# Editing a minibinder against an Ignicoccus DUF2118 protein

The target is a DUF2118 domain-containing protein from Ignicoccus, possibly just one domain of it.

Target sequence: MSVYEFPKLFVEGIDGEEYLEITDNSAKISKEPSSPKLGKVPLEIDLEEIVDLLGERVKRSFAVYNPRKKVVIYVREGTPIKILRVDHKKVLIELSEGDEINLDSTYAHGITSKGEYRRFRSKVKGIVVLVHWKPLGGRDIYHVIVAERNAVKMVPLSDGKDY

Starting binder, 66 residues: VPRRPRSPYERAVRARVEEIIDEVASPDPGTGKEDRREILDVLMRRYGPDPEFAELLESAMARLSR

This is the structural model for those sequences.
């Protein structure tokens, strides 16, 4: 049994309290920057800092560590993306970073201000690379960012070994 | 191992999850029960391992089963 752990977001070119190092087969989190420098940023970052919503592509390379799946999901600057936006009084997203999303699968549930329940079905397929929450005016706004499988690097987080 | 304090963002997300749990467990039997059960199943999969949510979810399951 463990307390729910939030994902960690790392962005290229940014200093932070922690950094992500990615190799071909694994990733690790450390206090020391590596090349490329991927520094940890707050999850509430303005989405437009890393994603070009209108141009539908990654603006800055970023990686997400999903502690539930123990996987790091990395996408590079310029990667084409697809964006699923949900705006309801209350929203529950079913997916997390690293999950595959398929056409017509339910990925979110909404509850209206009248208590009505709705399902949101995907019009895209790929790998979820970011789930971003922005509460606004008493409502939930989520952006689920999806990239093609071949554009995503997914590697396990190594625990590191004591020497 | 000491856990770091939760950020305002993390507290807000946890509070929103609690609001959703309470909403789906509301005492309105027979209306939207299938939809509420589906949402509760998602919540159980995602948050059920966390002791703070586990108690709320257990209570919600009991209320919805009435």
């Amino acid at each position: 049994m463990s307390v729910y752990e939030f994902p960690k977001l790392f962005v290229e070119g940014i200093d932070g309290e922690e950094y992500l190092e990615i190799t071909d087969n694994s990733a690790k989190i450390s206090k020391e920057p590596s090349s490329p420098k991927l520094g940890k940023v707050p999850l509430e970052i303005d989405l437009e800092e890393i994603v070009d919503l209108l141009g539908e592509r990654v603006k800055r390379s970023f990686a997400v560590y999903n502690p539930r799946k123990k996987v790091v999901i990395y996408v590079r600057e310029g990667t084409p993306i697809k964006i699923l936006r949900v705006d309801h009084k209350k929203v529950l997203i079913e997916l997390s970073e690293g999950d595959e999303i398929n056409l017509d699968s339910t990925y979110a549930h909404g509850i209206t201000s009248k208590g009505e329940y709705r399902r949101f079905r995907s019009k895209v397929k790929g790998i979820v690379v970011l789930v971003h929450w922005k509460p606004l005016g008493g409502r939930d706004i989520y952006h689920v960012i999806v990239a093609e499988r071949n554009a995503v690097k997914m590697v396990p987080l190594s625990d590191g070994k004591d020497y | 191992v000491p856990r770091r304090p939760r950020s305002p963002y993390e507290r807000a997300v946890r509070a929103r999850v609690e609001e959703i749990i309470d909403e789906v467990a509301s005492p309105d039997p027979g209306t939207g029960k299938e939809d509420r059960r589906e949402i509760l199943d998602v919540l159980m999969r995602r948050y059920g391992p966390d002791p703070e949510f586990a108690e709320l979810l257990e209570s919600a399951m009991a209320r919805l089963s009435r």

The site spans strands and loops, with aromatic Tyr4, Phe6 and Trp133 in one region and Leu92, His109 and Tyr117 in another. The binder meets it mainly through two helices. All structures and binding outcomes here are computed, and none has been tested experimentally.

Each candidate is compared with the baseline, the best design so far.

## 1. Val13 to Phe, Thr31 to Met

In binder helix 1, Val13 rests against target Phe6 and Trp133, while loop residue Thr31 has no steady contact. Engineered into the starting design, these edits tighten predicted binding, and both enter the baseline.

Phe13 additionally reaches target Tyr4. Met31 meets target Ile111 and Tyr117 and forms a backbone hydrogen bond with Gly115. Either edit could help by burying more nonpolar surface.

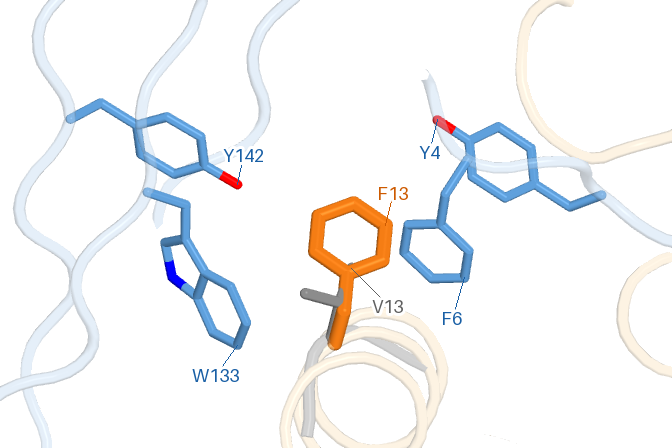
Val13 to Phe, with the old side chain gray, the new one orange, and target Tyr4, Phe6, Trp133 and Tyr142 blue. Throughout, dashed lines are the polar contacts of just the one model drawn; some don't hold up in repeat predictions, and the text doesn't count them.

## 2. Asp35 to Ser, Arg46 to His, Tyr47 to His, Asp50 to Glu

Asp35 pairs with target Arg119, Arg46 hydrogen-bonds to the target backbone at Ile93 and Leu95, and Tyr47 and Asp50 touch target Tyr4. These edits make for a far worse predicted binder.

The salt bridge disappears, His46 shifts to target Glu94, His47 leaves Tyr4, and Glu50 loses aspartate's hydrogen bonds to the target backbone. The losses probably accumulate.

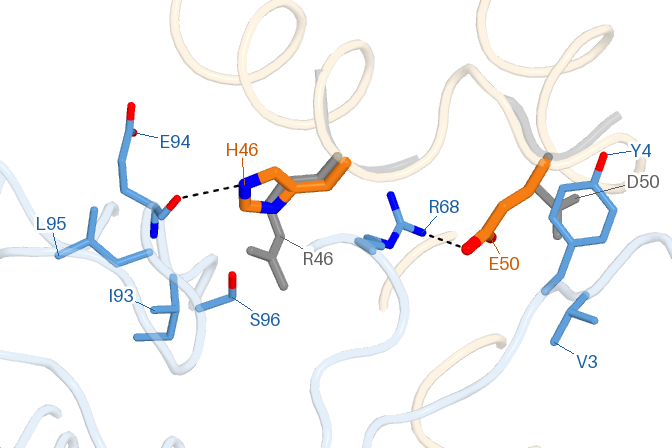
Arg46 to His and Asp50 to Glu, near target Tyr4, Arg68 and Glu94.

## 3. Glu10 to Leu, Phe13 to Leu, Leu43 to Ser, Tyr47 to Trp

Glu10, Phe13 and Tyr47 contact the target's aromatic region, and binder Leu43 covers target Leu92. The combination is a large loss for predicted binding.

Leu10 and Trp47 keep their partners, but Leu13 misses target Tyr4 and Ser43 only grazes Leu92. Thinner hydrophobic packing is a plausible cause.

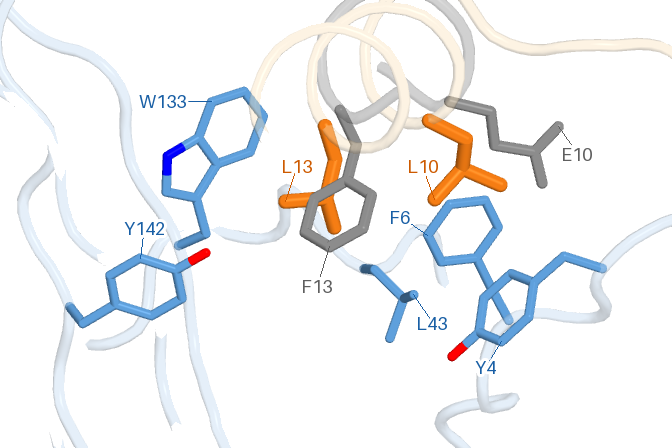
Phe13 to Leu and Glu10 to Leu, beside target Tyr4, Phe6 and Trp133.

## 4. Arg46 to Lys, Tyr47 to Phe

In helix 2, Arg46 bonds to the target backbone and Tyr47 lies against target Tyr4. Built into the baseline, the pair preserves modeled binding and is not adopted.

Lys46 keeps the bond to target Ile93 but not Leu95, and Phe47 still meets Tyr4. The Leu95 bond and the binder's tyrosine hydroxyl seem dispensable.

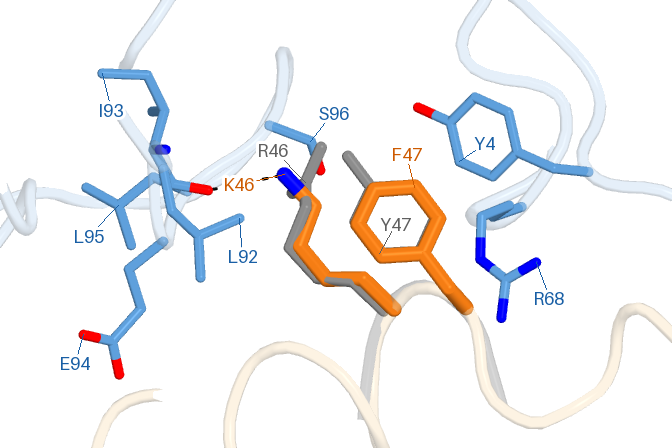
Arg46 to Lys and Tyr47 to Phe, with target Tyr4, Ile93 and Leu95.

## 5. Arg14 to Leu, Glu19 to Met

In helix 1, Arg14 skims target Val3, Tyr4 and Phe6, and Glu19 brushes target Lys90. The edits make for an essentially unchanged binder in the prediction, so the baseline stays.

Leu14 settles against target Tyr4 and Phe6, and Met19 against Lys90. Losses elsewhere, including Arg16's packing against target Asp140, may offset this.

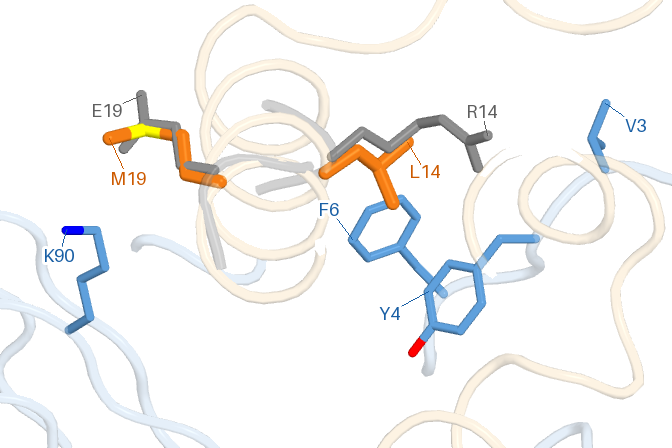
Arg14 to Leu and Glu19 to Met, with target Tyr4, Phe6 and Lys90.

## 6. Arg6 to Leu, Pro29 to Ala, Ile39 to Val, Arg46 to Lys

Loop residues Arg6 and Pro29 have little or no contact. Ile39 touches target His109, Ile111 and Tyr117, and Arg46 bonds to the target backbone. The set is a gain for predicted binding, and all four edits carry forward.

Val39 gives up target Ile111, while Lys46 adds contacts with Arg68 and Glu94. Binder Tyr9 and Glu23 gain hydrogen bonds to the target backbone at Trp133 and Ser113. The binder may seat better overall, but no single edit can take credit.

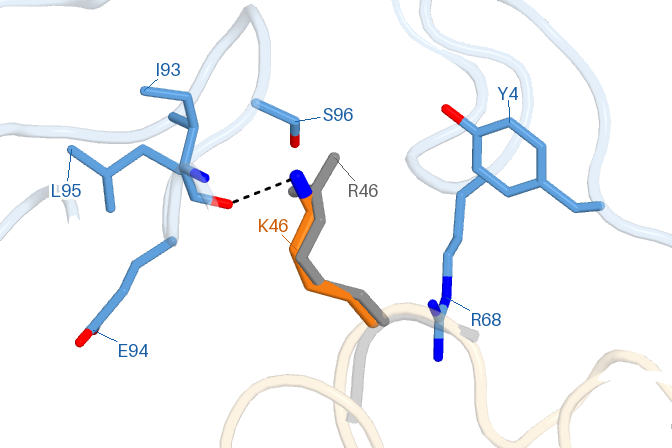
Arg46 to Lys, among target Arg68, Ile93 and Glu94.

## 7. Arg3 to His, Phe13 to Trp, Ile20 to Gln, Ala29 to Trp

Arg3 pairs with target Glu5, Phe13 occupies the aromatic region, Ile20 touches target Lys90, and Ala29 has no steady partner. Introduced together, the edits greatly loosen predicted binding.

Trp13 keeps the same neighbors, Gln20 bonds to target Val91's backbone, and Trp29 reaches Lys90 and Ile111. However, the Glu5 salt bridge goes, and binder Glu23 leaves target Ile111 and Ser113. Crowding by the tryptophans may contribute.

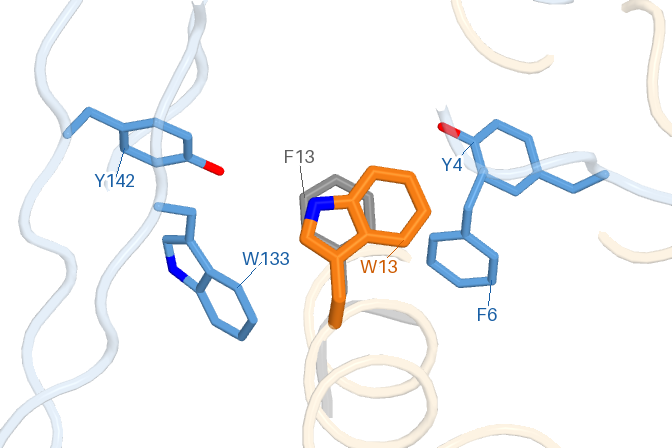
Phe13 to Trp, against target Tyr4, Phe6 and Trp133.

## 8. Glu23 to Val, Pro49 to Glu

Glu23 contacts target Ile111 and Ser113, and loop residue Pro49 leans on target Arg68. These edits make for a binder with about the same expected affinity and are set aside.

Those contacts vanish, but Val23 meets target Lys90 and binder Gly30 bonds to target Gly115, perhaps compensating.

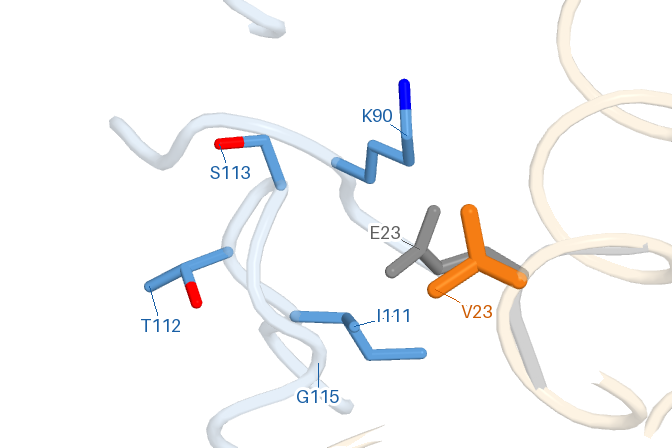
Glu23 to Val, near target Lys90, Ile111 and Ser113.

## 9. Tyr9 to Phe, Asp35 to Glu, Pro49 to Asp, Leu64 to Val

Tyr9 lies against target Leu43, Glu44 and Trp133. Asp35 pairs with target Arg119, Pro49 contacts Ser2 and Arg68, and Leu64 in helix 3 sits outside the interface. The set is computed to be binding-neutral and is not kept.

Phe9 retains the packing without the hydrogen bond to target Trp133. Glu35 loses its salt bridge while Asp49 forms one with target Arg68, possibly an even trade.

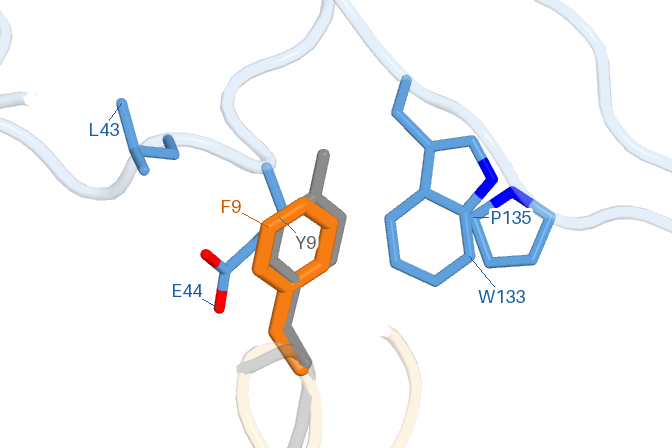
Tyr9 to Phe, beside target Leu43, Glu44 and Trp133.

## 10. Tyr9 to Arg, Met31 to Glu, Tyr47 to Val, Asp50 to Tyr

Tyr9 covers target Leu43 and Trp133, Met31 touches target Tyr117, and Tyr47 and Asp50 engage target Tyr4. Placed in the baseline, the edits sharply weaken modeled binding.

Arg9 loses target Leu43, Glu31 disengages, and Tyr50 makes contact without the former hydrogen bonds. Val47 still reaches target Tyr4. Both the added charges at nonpolar contacts and the broken bonds could be responsible.

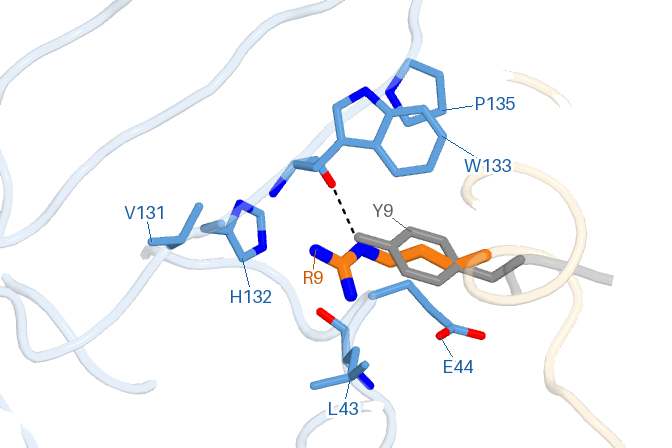
Tyr9 to Arg, with target Leu43, Glu44 and Trp133.

## 11. Ala12 to Glu, Phe13 to Pro, Arg14 to Phe, Arg45 to Ile

Ala12 and Phe13 touch target Trp133, Arg14 skims Tyr4 and Phe6, and Arg45 pairs with target Glu94. Against the target, these edits make for a much poorer predicted binder.

Glu12 and Phe14 add packing, but Pro13 loses target Tyr4 and Ile45 cannot form the salt bridge. Proline, lacking a backbone amide hydrogen, may also destabilize helix 1.

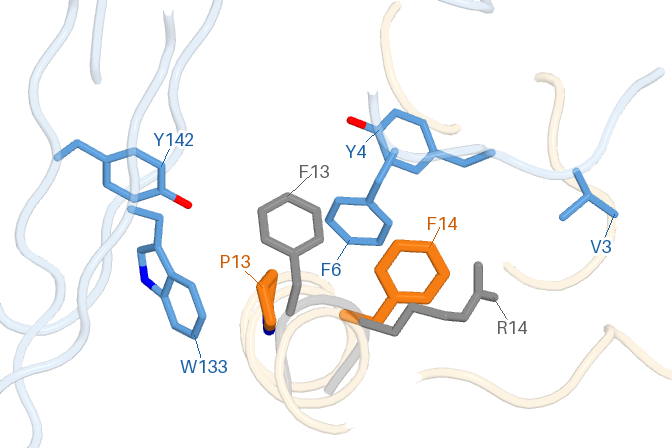
Phe13 to Pro and Arg14 to Phe, facing target Tyr4, Phe6 and Trp133.

## 12. Ala12 to Gly, Asp35 to Glu

Ala12 rests on target Trp133, and Asp35 contacts target Tyr117 and Arg119. The pair is neutral for predicted binding, leaving the baseline in place.

Gly12 hardly reaches Trp133, and Glu35 keeps only Tyr117. Neither the methyl group nor this salt bridge appears essential.

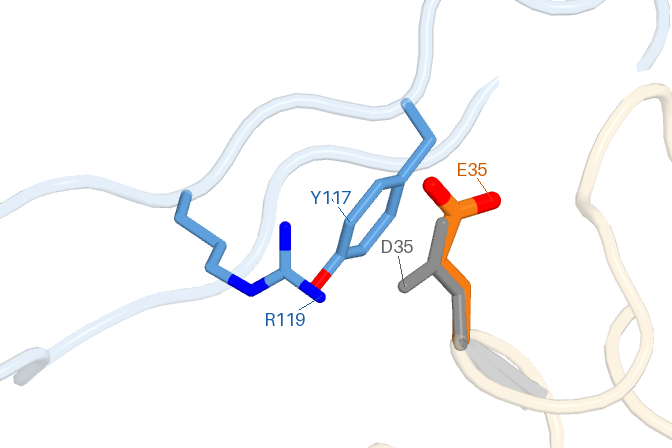
Asp35 to Glu, beside target Tyr117 and Arg119.

## 13. Tyr47 to Phe, Pro49 to Glu

Tyr47 touches target Tyr4, and Pro49 contacts target Ser2 and Arg68. Added to the baseline, the edits maintain computed binding and are not retained.

Phe47 keeps the ring contact. Glu49 leaves Arg68 but holds the backbone bond to Ser2, which probably depends little on proline itself.

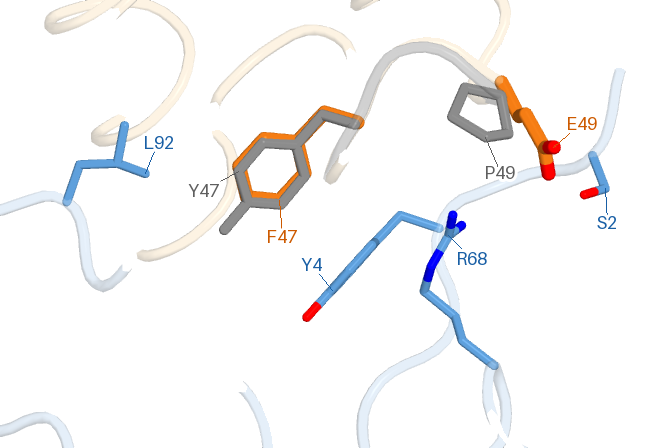
Pro49 to Glu and Tyr47 to Phe, near target Ser2, Tyr4 and Arg68.

## 14. Ala12 to Leu, Phe13 to His, Ile20 to Trp, Leu43 to Glu

Ala12 and Phe13 face the aromatic region, Ile20 meets target Lys90, and binder Leu43 covers target Leu92. The edits make for a worse binder in the model.

Leu12 adds target Pro135, and Trp20 spreads across the strands bearing Leu92 and His109. Yet His13 loses target Tyr4, and Glu43 puts a charge against Leu92, costs that may outweigh the extra packing.

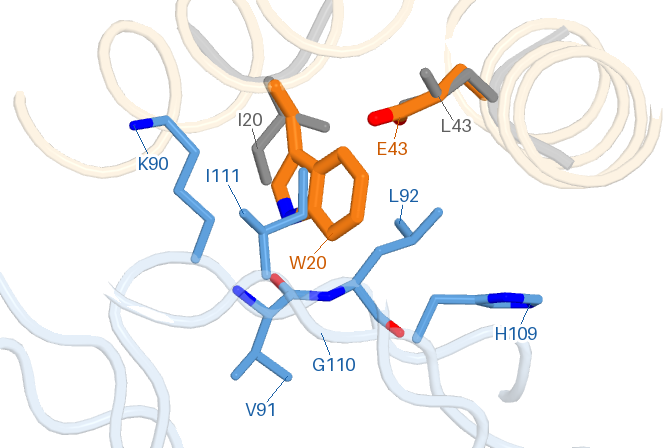
Ile20 to Trp and Leu43 to Glu, with target Lys90, Leu92 and His109.

## 15. Pro27 to Gly, Pro49 to Glu

Of these loop prolines, only Pro49 steadily contacts the target, at Ser2 and Arg68. Replacing both is predicted to be binding-neutral, and the baseline stands.

Glu49 again keeps the Ser2 bond, suggesting that neither proline's rigidity is required.

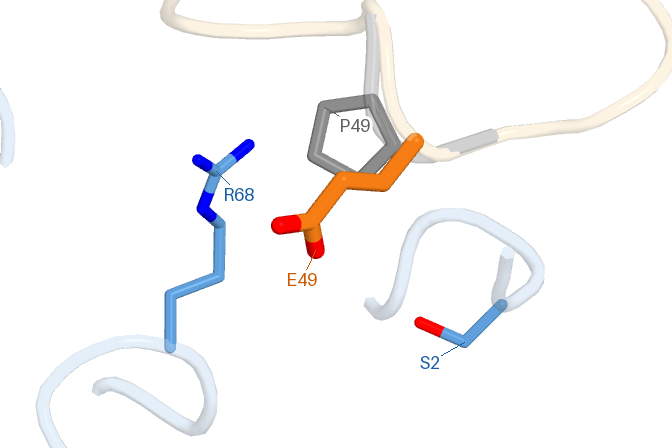
Pro49 to Glu, beside target Ser2 and Arg68.

## 16. Leu6 to Trp, Gly30 to Thr, Met31 to Trp, Val42 to Arg

Leu6 and Gly30 only brush the target, Met31 touches target Tyr117, and Val42 sits against target Leu92 and Glu94. Engineered into the baseline, the edits loosen predicted binding.

Both tryptophans add contacts. Arg42 leaves target Leu92 and pairs with Glu94, while binder Arg45 loses that pairing. Hydrophobic cover may thus be sacrificed without a net new salt bridge.

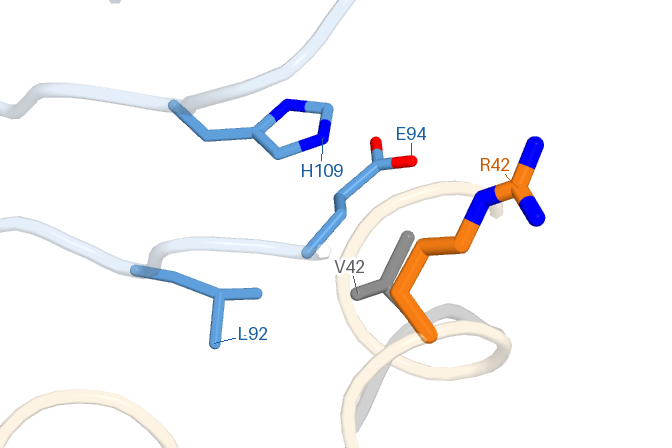
Val42 to Arg, near target Leu92, Glu94 and His109.

## What this target wants from a binder

The best design is candidate 6, with a confidently modeled interface and far better predicted binding than the start. It carries Arg6 to Leu, Val13 to Phe, Pro29 to Ala, Thr31 to Met, Ile39 to Val and Arg46 to Lys.

Final sequence: VPRRPLSPYERAFRARVEEIIDEVASPDAGMGKEDRREVLDVLMRKYGPDPEFAELLESAMARLSR

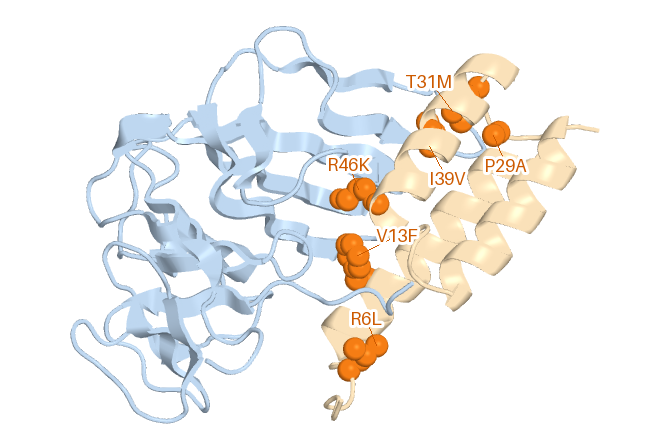
The final complex, with the target pale blue, the binder pale orange, and side chains that differ from the start as orange spheres.

Because edits came in groups, preferences at single positions are inferences. The predictions favor Phe13 against target Tyr4, Phe6 and Trp133, supported by Tyr or Phe at binder positions 9 and 47. They also favor moderately sized nonpolar residues: Ile20 by target Lys90, Met31 and Val39 by target Tyr117, and Val42 and Leu43 over target Leu92. Binder Lys46 and Asp50 supply hydrogen bonds to the target backbone, while positions 35 and 49 accept either Asp or Glu.

The predictions argue against proline within helix 1, polar or charged replacements over target Leu92, and losing Asp50's hydrogen bonds. They give no support to bulk for its own sake, since every candidate that adds tryptophan has weaker modeled binding, even where it gains contacts.